# Editing a helical minibinder against a Micavibrio ferredoxin domain

The target, a 2Fe-2S ferredoxin-type domain-containing protein from an unclassified Micavibrio: MPKKTPKPTLSITFIHNDQREETIEALEEMSIMQAAKYAKITEIDGTCGGCMACATCHIYIPEEWKNRVENEDNEKTPEECDILETAPNANKNSRLGCQIRLTQALDGLRVIIPPNDI

The starting design, a 68-residue minibinder: GFEREFREMVRRVRRLASSPRAQLRLLERAHVELLRRYRERYGEISEELAREAARLHVETVREIRRAA

Predicted complex (target, then binder):
């Protein structure tokens, strides 16, 4: 009997404030927030459970990845933009990690953890 | 309900923090704590509550910035 194909995985690298890089394995269909929580990356919170009530899953997407992320049906919405106004240290590369769903096209994605000191 | 608790929280923030920057910092922490308490009490945050919470938070941030 053929074995069921394992769910596809992809690698994501989180870049910490001290420049330490942490590469984890994530499953397709997880959000960046879910992947970070599964890997116990404590700097990325998800207090609201990913419902866009808060900005605790705030991350930076490096410039070279922005188009690739958006091309995977992950375009930033006006609602996300509004919530990002509440995030400390938000900038042009800011996204909410709960709003980015991981696909195989994003294998190797690099994510920057924003500073947590306002 | 939630809106009443949110507005009470904002009043405390404005009393406890003297500058707009300090108010914005305290507001974020207090908003997160309010959401945490609601999630503990009621389970997951409904879509309706999430939209209300986000609206109230964004409006308050904008008000604080306009006053700055």
């Amino acid at each position: 009997m053929p074995k069921k194909t394992p769910k596809p995985t992809l690698s994501i690298t989180f870049i910490h404030n001290d420049q330490r890089e942490e590469t984890i394995e994530a499953l397709e269909e997880m959000s960046i927030m879910q992947a970070a929580k599964y890997a116990k990356i404590t700097e990325i919170d998800g207090t609201c459970g990913g419902c866009m009530a808060c900005a605790t899953c705030h991350i930076y997407i490096p410039e070279e990845w922005k188009n690739r992320v958006e091309n995977e049906d992950n375009e930033k919405t006006p609602e996300e933009c509004d919530i990002l106004e509440t995030a400390p240290n938000a900038n042009k590369n800011s996204r909410l990690g709960c709003q980015i769903r991981l696909t195989q096209a994003l294998d190797g994605l690099r994510v920057i953890i924003p500073p947590n000191d306002i | 309900g939630f809106e009443r608790e949110f507005r009470e929280m904002v009043r405390r923030v404005r009393r406890l923090a003297s500058s707009p920057r300090a108010q914005l910092r305290l507001l974020e922490r207090a908003h997160v704590e309010l959401l945490r308490r609601y999630r503990e009490r009621y389970g997951e945050i409904s879509e309706e509550l999430a939209r209300e919470a986000a609206r109230l938070h964004v409006e308050t941030v904008r008000e604080i910035r306009r006053a700055a």

The target's site combined a partly acidic helical patch (Glu79, Asp82, Ile83, Glu85, Thr86) with a cysteine-rich loop (Asp45 to Cys48 and Cys51 to Thr56), plus Pro88 and Ile118. Every structure and binding outcome here was computed, and nothing was measured.

The starting design had no dependable pose on the target. Each step edited the best binder so far, the working design, and was compared with it.

## Valine 58 to tyrosine

The first step changed valine 58 to tyrosine, in the binder's third helix, where no contacts could yet be assigned. The predicted effect was negative, and the edit was dropped. The pose remained uncertain, so contacts offered no explanation.

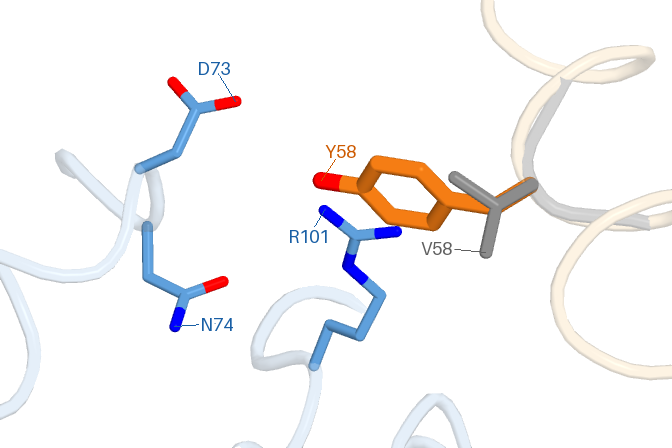
Valine 58 to tyrosine near target Asp73, Asn74 and Arg101, with the old binder laid onto the new pose (old side chain gray, new one orange, target residues blue). Here and below, any dashes link polar atoms that lie close in one sampled model; the text counts only contacts that most of the models share.

## Alanine 50 to valine

Earlier in that helix, alanine 50 to valine enlarged a residue with no known partner. Predicted affinity fell, and alanine stayed. Valine's branching suits helices less well, but without a reliable pose that reason was only a guess.

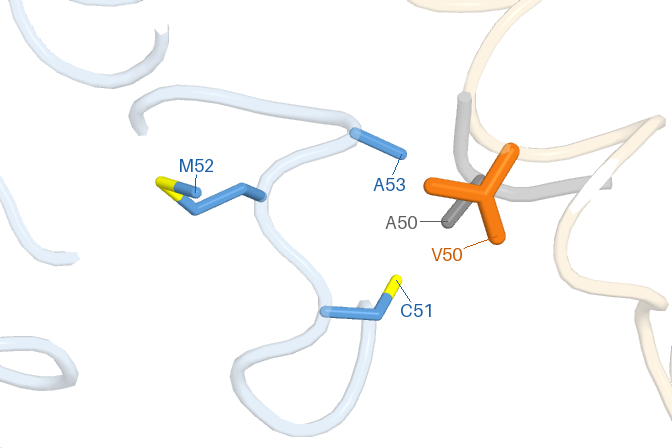
Alanine 50 to valine, with target Cys51, Met52 and Ala53.

## Alanine 54 to valine

One turn along, alanine 54 to valine made the same exchange, again with no established contacts. It was predicted to diminish binding and was discarded. The binder's placement was still too uncertain to show why.

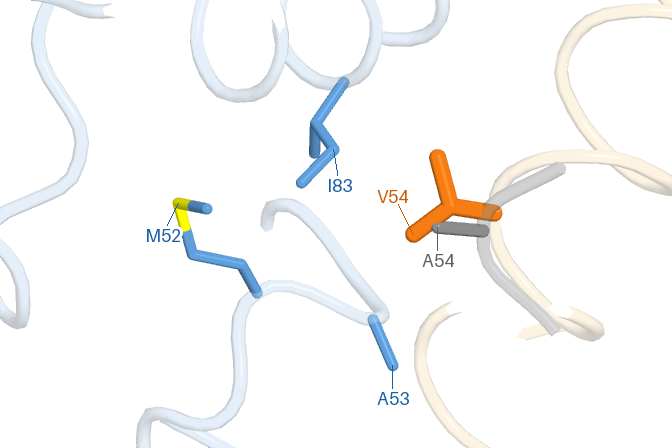
Alanine 54 to valine, with target Met52, Ala53 and Ile83.

## Alanine 50 to glutamine

Alanine 50 to glutamine put a long, polar side chain at a position still lacking a defined partner. Predicted affinity fell, and no settled pose emerged. Alanine was retained. Since glutamine is comfortable in helices, size may have been the problem it shared with valine.

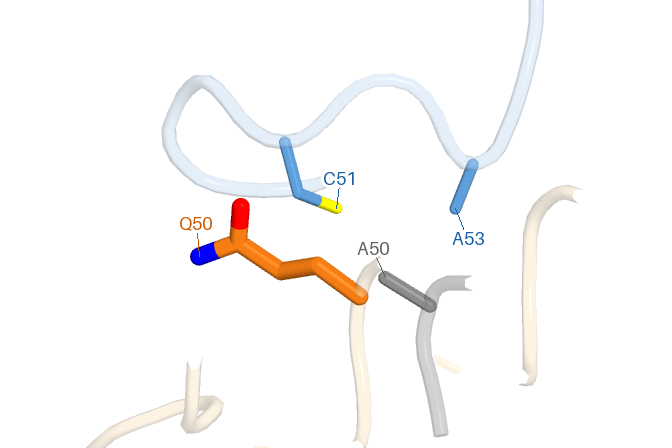
Alanine 50 to glutamine, with target Cys51 and Ala53.

## Histidine 57 to methionine

Also in the third helix, histidine 57 to methionine replaced a polar ring whose contacts were unknown. The predicted effect was positive, and this became the working design. The binder now had a credible pose, with Met57 against the target's Thr86. A flexible, nonpolar chain probably fitted the threonine's methyl group better.

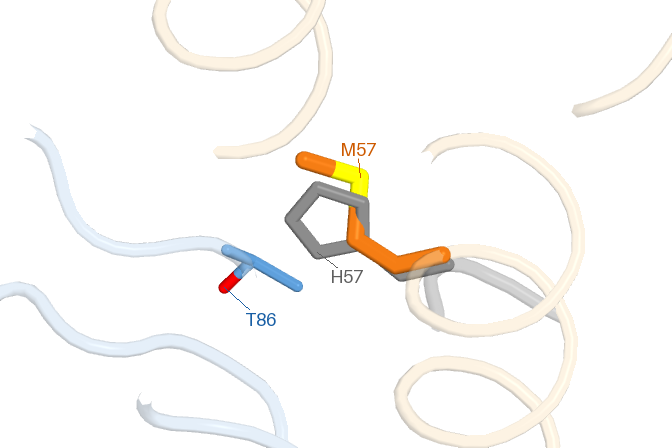
Histidine 57 to methionine, with target Thr86.

## Histidine 31 to aspartate and alanine 50 to leucine

This step paired histidine 31 to aspartate, in the second helix, with alanine 50 to leucine. His31 had hydrogen-bonded to the backbone of target Ala53, and Ala50 had rested on target Cys51.

Predicted affinity fell sharply, and the pair was rejected. The pose became unreliable again. A lost hydrogen bond, added negative charge or crowding at position 50 could each have contributed.

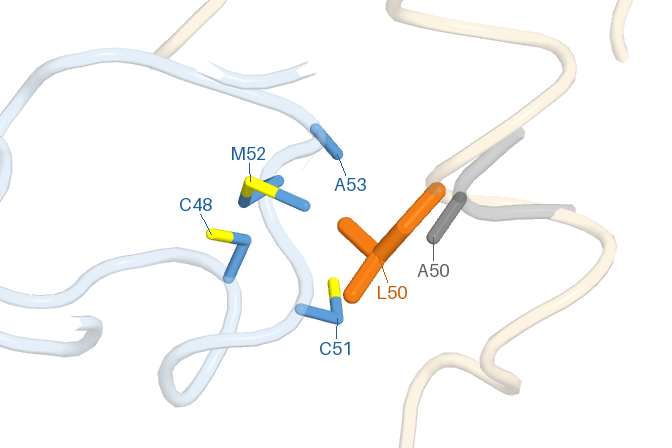
Alanine 50 to leucine, with the variant laid onto the earlier pose beside target Cys48, Cys51, Met52 and Ala53.

## Leucine 35 to glycine

Leucine 35 to glycine removed a second-helix side chain that lay against the target's Ala53 and Cys54. The predicted effect was strongly negative, so leucine stayed. No trustworthy pose survived. Glycine likely cost both nonpolar packing and helix stability.

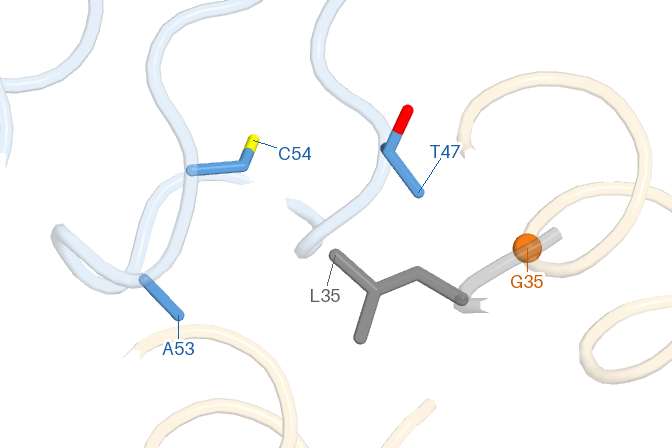
Leucine 35 to glycine, with target Thr47, Ala53 and Cys54.

## Leucine 35 to isoleucine

Leucine 35 to isoleucine reshaped the same contact with target Ala53 and Cys54. Predicted affinity was essentially unchanged, and the working design kept leucine. Ile35 touched target Thr47 and Cys48 instead, while the binder's Arg39 took over from its Ile45 against Cys48. Nonpolar bulk seemed to matter here more than exact shape.

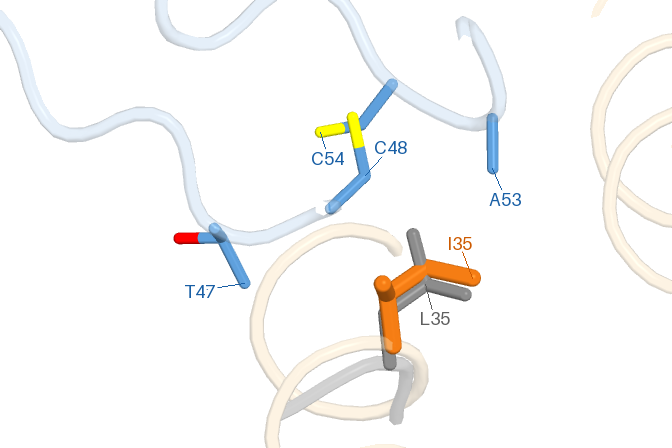
Leucine 35 to isoleucine, with target Thr47, Cys48, Ala53 and Cys54.

## Arginine 62 to glutamine

In the third helix, arginine 62 to glutamine neutralized a residue that formed salt bridges with target Asp82 and Glu85. The edit was predicted to diminish binding and was not kept. The pose lost its definition, suggesting that charge pairing had helped locate the helix on the acidic patch.

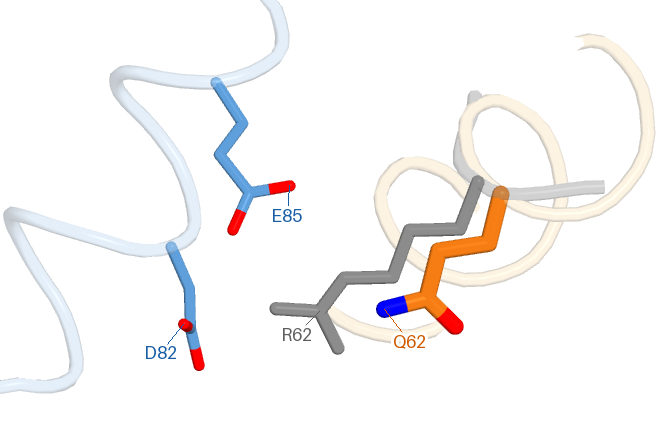
Arginine 62 to glutamine, with the variant laid onto the earlier pose beside target Asp82 and Glu85.

## Glutamate 28 to histidine

Glutamate 28 to histidine changed a second-helix residue that touched the target's Pro88. Predicted affinity rose, and the edit was carried forward.

His28 kept that contact and added target Ala55 and Thr86, although binder Leu35 lost touch with target Cys54. The ring probably packed better between loop and helix, and removing a negative charge near an acidic surface may also have helped.

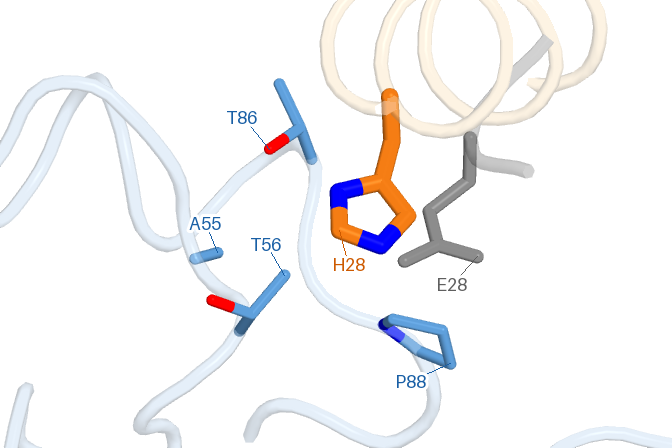
Glutamate 28 to histidine, with target Ala55, Thr56, Thr86 and Pro88.

## Leucine 27 to aspartate

Next door, leucine 27 to aspartate altered a residue that only grazed target Thr86. The predicted effect was negative, and leucine remained. Asp27 found no consistent partner, and binder His31 lost its hydrogen bond to target Ala53. The leucine may have been supporting nearby contacts in a way a short, charged residue could not.

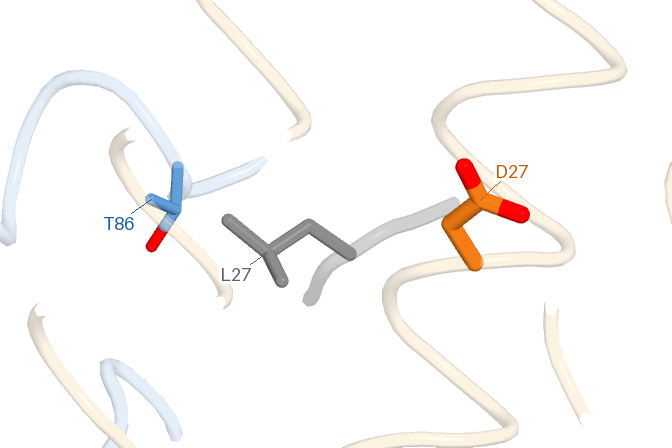
Leucine 27 to aspartate, with target Thr86.

## Leucine 24 to asparagine and valine 61 to arginine

Leucine 24 to asparagine, in the second helix, came with valine 61 to arginine, in the third. Leu24 had brushed target Glu85 and Thr86, while Val61 had packed against target Asp82 and Glu85.

Predicted affinity fell steeply, and neither edit was kept. Asn24 made no lasting contact. Arg61 hydrogen-bonded to the backbone of Glu85 and touched Thr86, but formed no salt bridge. Losing nonpolar packing was a plausible cause, though the blame could not be divided.

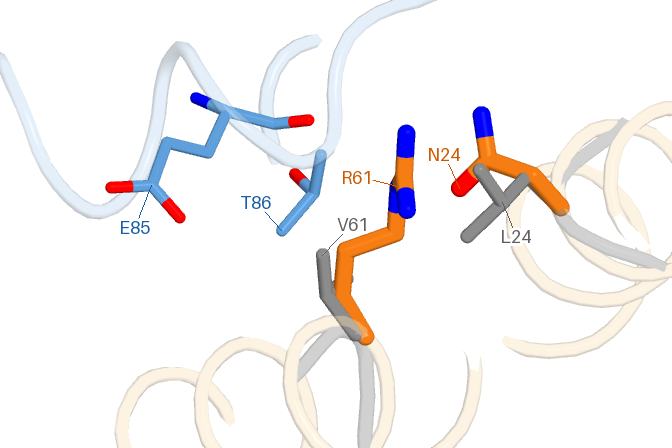
Valine 61 to arginine and leucine 24 to asparagine, with target Glu85 and Thr86 and the old binder laid onto the new pose.

## Valine 58 to isoleucine

Valine 58 to isoleucine added one carbon to a residue that now sat against target Glu79, Asp82 and Ile83. This was predicted to boost binding, and it entered the working design. Ile58 had the same partners and presumably filled the space among them more fully. The earlier tyrosine may have been too large, though it was tried before the pose had settled.

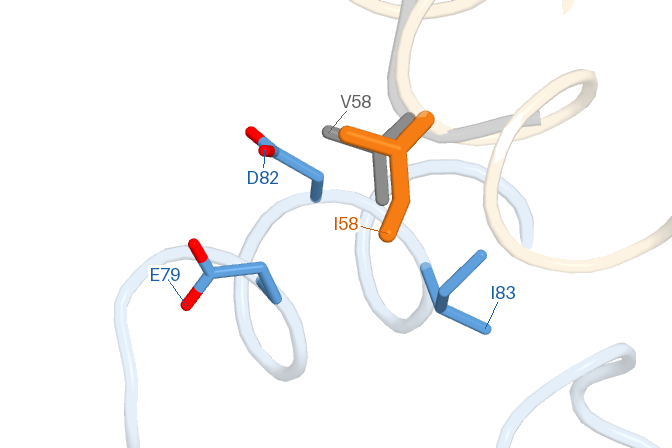
Valine 58 to isoleucine, with target Glu79, Asp82 and Ile83.

## Arginine 29 to leucine and valine 61 to asparagine

The next step combined arginine 29 to leucine, in the second helix, with valine 61 to asparagine. Arg29 had just reached target Ile118, and Val61 had lain against target Asp82 and Glu85.

The predicted effect was negative, and both were discarded. Leu29 packed against Ile118, and Asn61 moved to target Thr86. The binder gained contacts along the cysteine-rich loop, but its Ala54 left target Ala53 and its His28 left target Ala55 and Thr86. This shift may have cost more than it gained, with neither edit isolated as the cause.

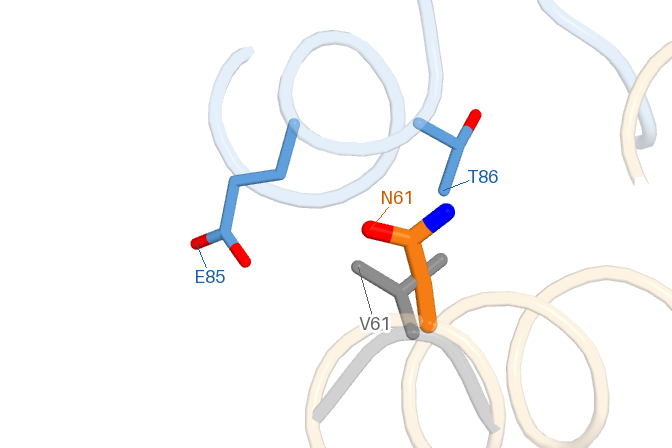
Valine 61 to asparagine, with target Glu85 and Thr86 and the old binder laid onto the new pose.

## Arginine 25 to asparagine

Arginine 25 to asparagine shortened a second-helix residue in marginal contact with target Ile118. Predicted affinity fell, so arginine stayed.

Asn25 touched target Asp117 and hydrogen-bonded to the backbone of Ile118, which binder Arg21 and Leu24 also engaged. Meanwhile, binder His28 lost target Ala55 and Thr86, and His31 lost target Cys54. Contacts with the target's tail apparently did not repay those lost at the center.

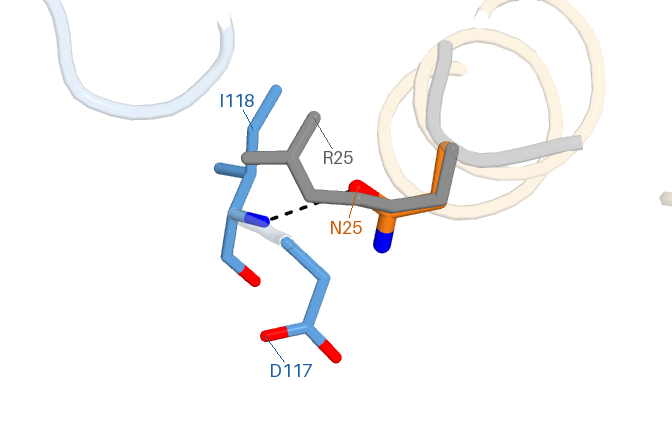
Arginine 25 to asparagine, with target Asp117 and Ile118 and the old binder laid onto the new pose.

## Arginine 65 to glutamine

Near the end of the third helix, arginine 65 to glutamine removed a charge paired with target Asp82 and Glu85. The edit was predicted to diminish binding greatly and was rejected.

Gln65 hardly reached Glu85. Binder Arg62 gained a bridge to that glutamate, among other new contacts, but the two histidines again lost target Ala55, Thr86 and Cys54. Arg65 therefore seemed to steady the whole interface.

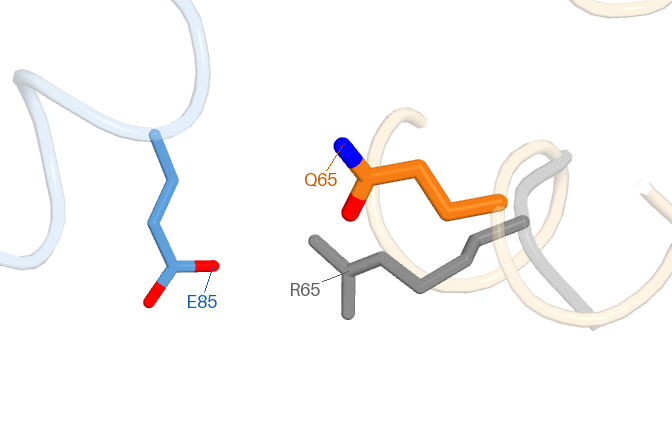
Arginine 65 to glutamine, with target Glu85 and the old binder laid onto the new pose.

## Arginine 65 to lysine

Arginine 65 to lysine offered a different positive group to the same partners, target Asp82 and Glu85. Predicted affinity fell, though less than with glutamine, and arginine was retained. Lys65 made both salt bridges and packed against Glu85. Charge apparently supplied part of the benefit, while arginine's broad guanidinium group may have spanned two carboxylates better.

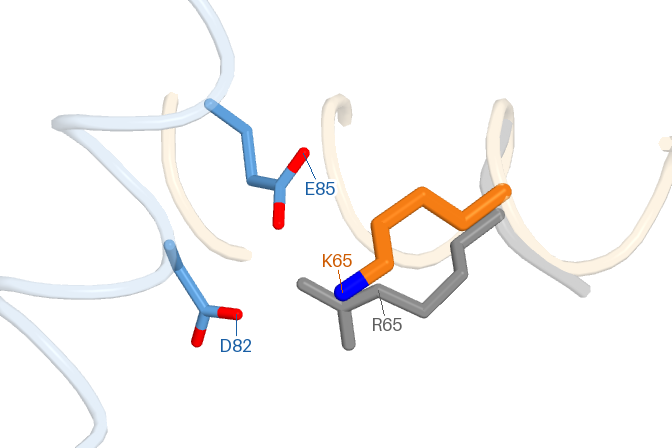
Arginine 65 to lysine, with target Asp82 and Glu85.

## Leucine 24 to methionine and alanine 54 to serine

Leucine 24 to methionine was made together with alanine 54 to serine. Leu24 had been resting on target Glu85 and Thr86, and the binder's Ala54 on target Ala53.

The predicted effect was positive, and both edits joined the working design. Each residue kept its partners, and Ser54 added a hydrogen bond to the backbone of target Met52. A small hydroxyl-bearing residue may have suited a spot where valine had not, but methionine's fit could equally have contributed.

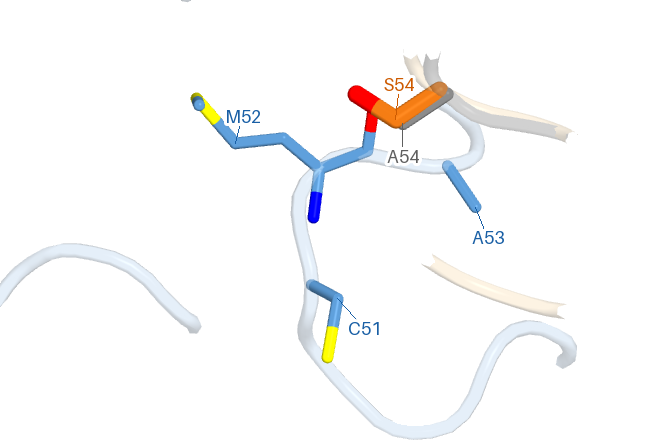
Alanine 54 to serine, with target Cys51, Met52 and Ala53.

## Histidine 31 to methionine and arginine 39 to asparagine

Histidine 31 to methionine accompanied arginine 39 to asparagine, both in the second helix. His31 had hydrogen-bonded to the backbone of target Ala53 and touched target Cys54. Arg39 had packed against target Thr47 and bonded to its backbone.

Predicted affinity held about level, and the working design stood. Met31 only skimmed Ala53, and Asn39 had no stable partner. However, binder His28 and Val32 picked up Cys54, and His28 gave up target Pro88 while bonding to the backbone of target Ala55. These neighbors may have compensated.

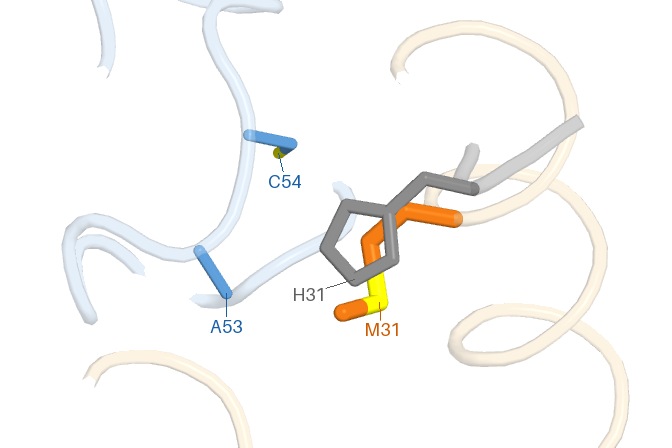
Histidine 31 to methionine, with target Ala53 and Cys54.

## What this target wants from a binder

The best design carried Met24, His28, Ser54, Met57 and Ile58. Its modelled interface was confident, and its predicted affinity was far above that of the start.

Its sequence: GFEREFREMVRRVRRLASSPRAQMRLLHRAHVELLRRYRERYGEISEELAREASRLMIETVREIRRAA

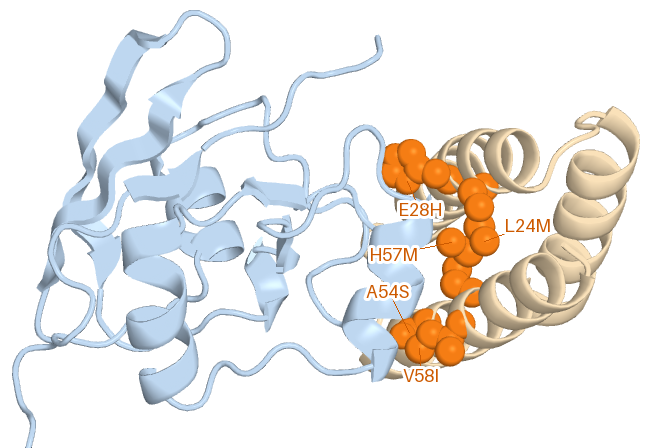
The whole final complex, with the target pale blue, the binder pale orange and side chains that differ from the start as orange spheres.

At the target's helical patch, the predictions favored nonpolar packing beside positive charge. Binder Met57 covered Thr86, Ile58 met Glu79, Asp82 and Ile83, and Met24 and Val61 packed around Glu85. Arg62 and Arg65 paired with the acidic residues, and even lysine fell short at 65. His28 linked this patch to the target's loop.

Along that loop, they favored small residues at binder positions 50 and 54 and nonpolar bulk at 35. Ser54, His31 and Arg39 bonded to the target's backbone, although the last two could be replaced together at little predicted cost. Binder Val32 against target Thr56 and Arg36 paired with target Asp45 completed the interface but were never varied.

The predictions argued against enlarging position 50, glycine at 35, aspartate at 27 and neutralizing arginine 62 or 65. Polar residues at 61 were also disfavored, though tested only alongside other edits. Above all, they favored preserving the central contacts with the target's loop and helix over trading them for new ones at the edge.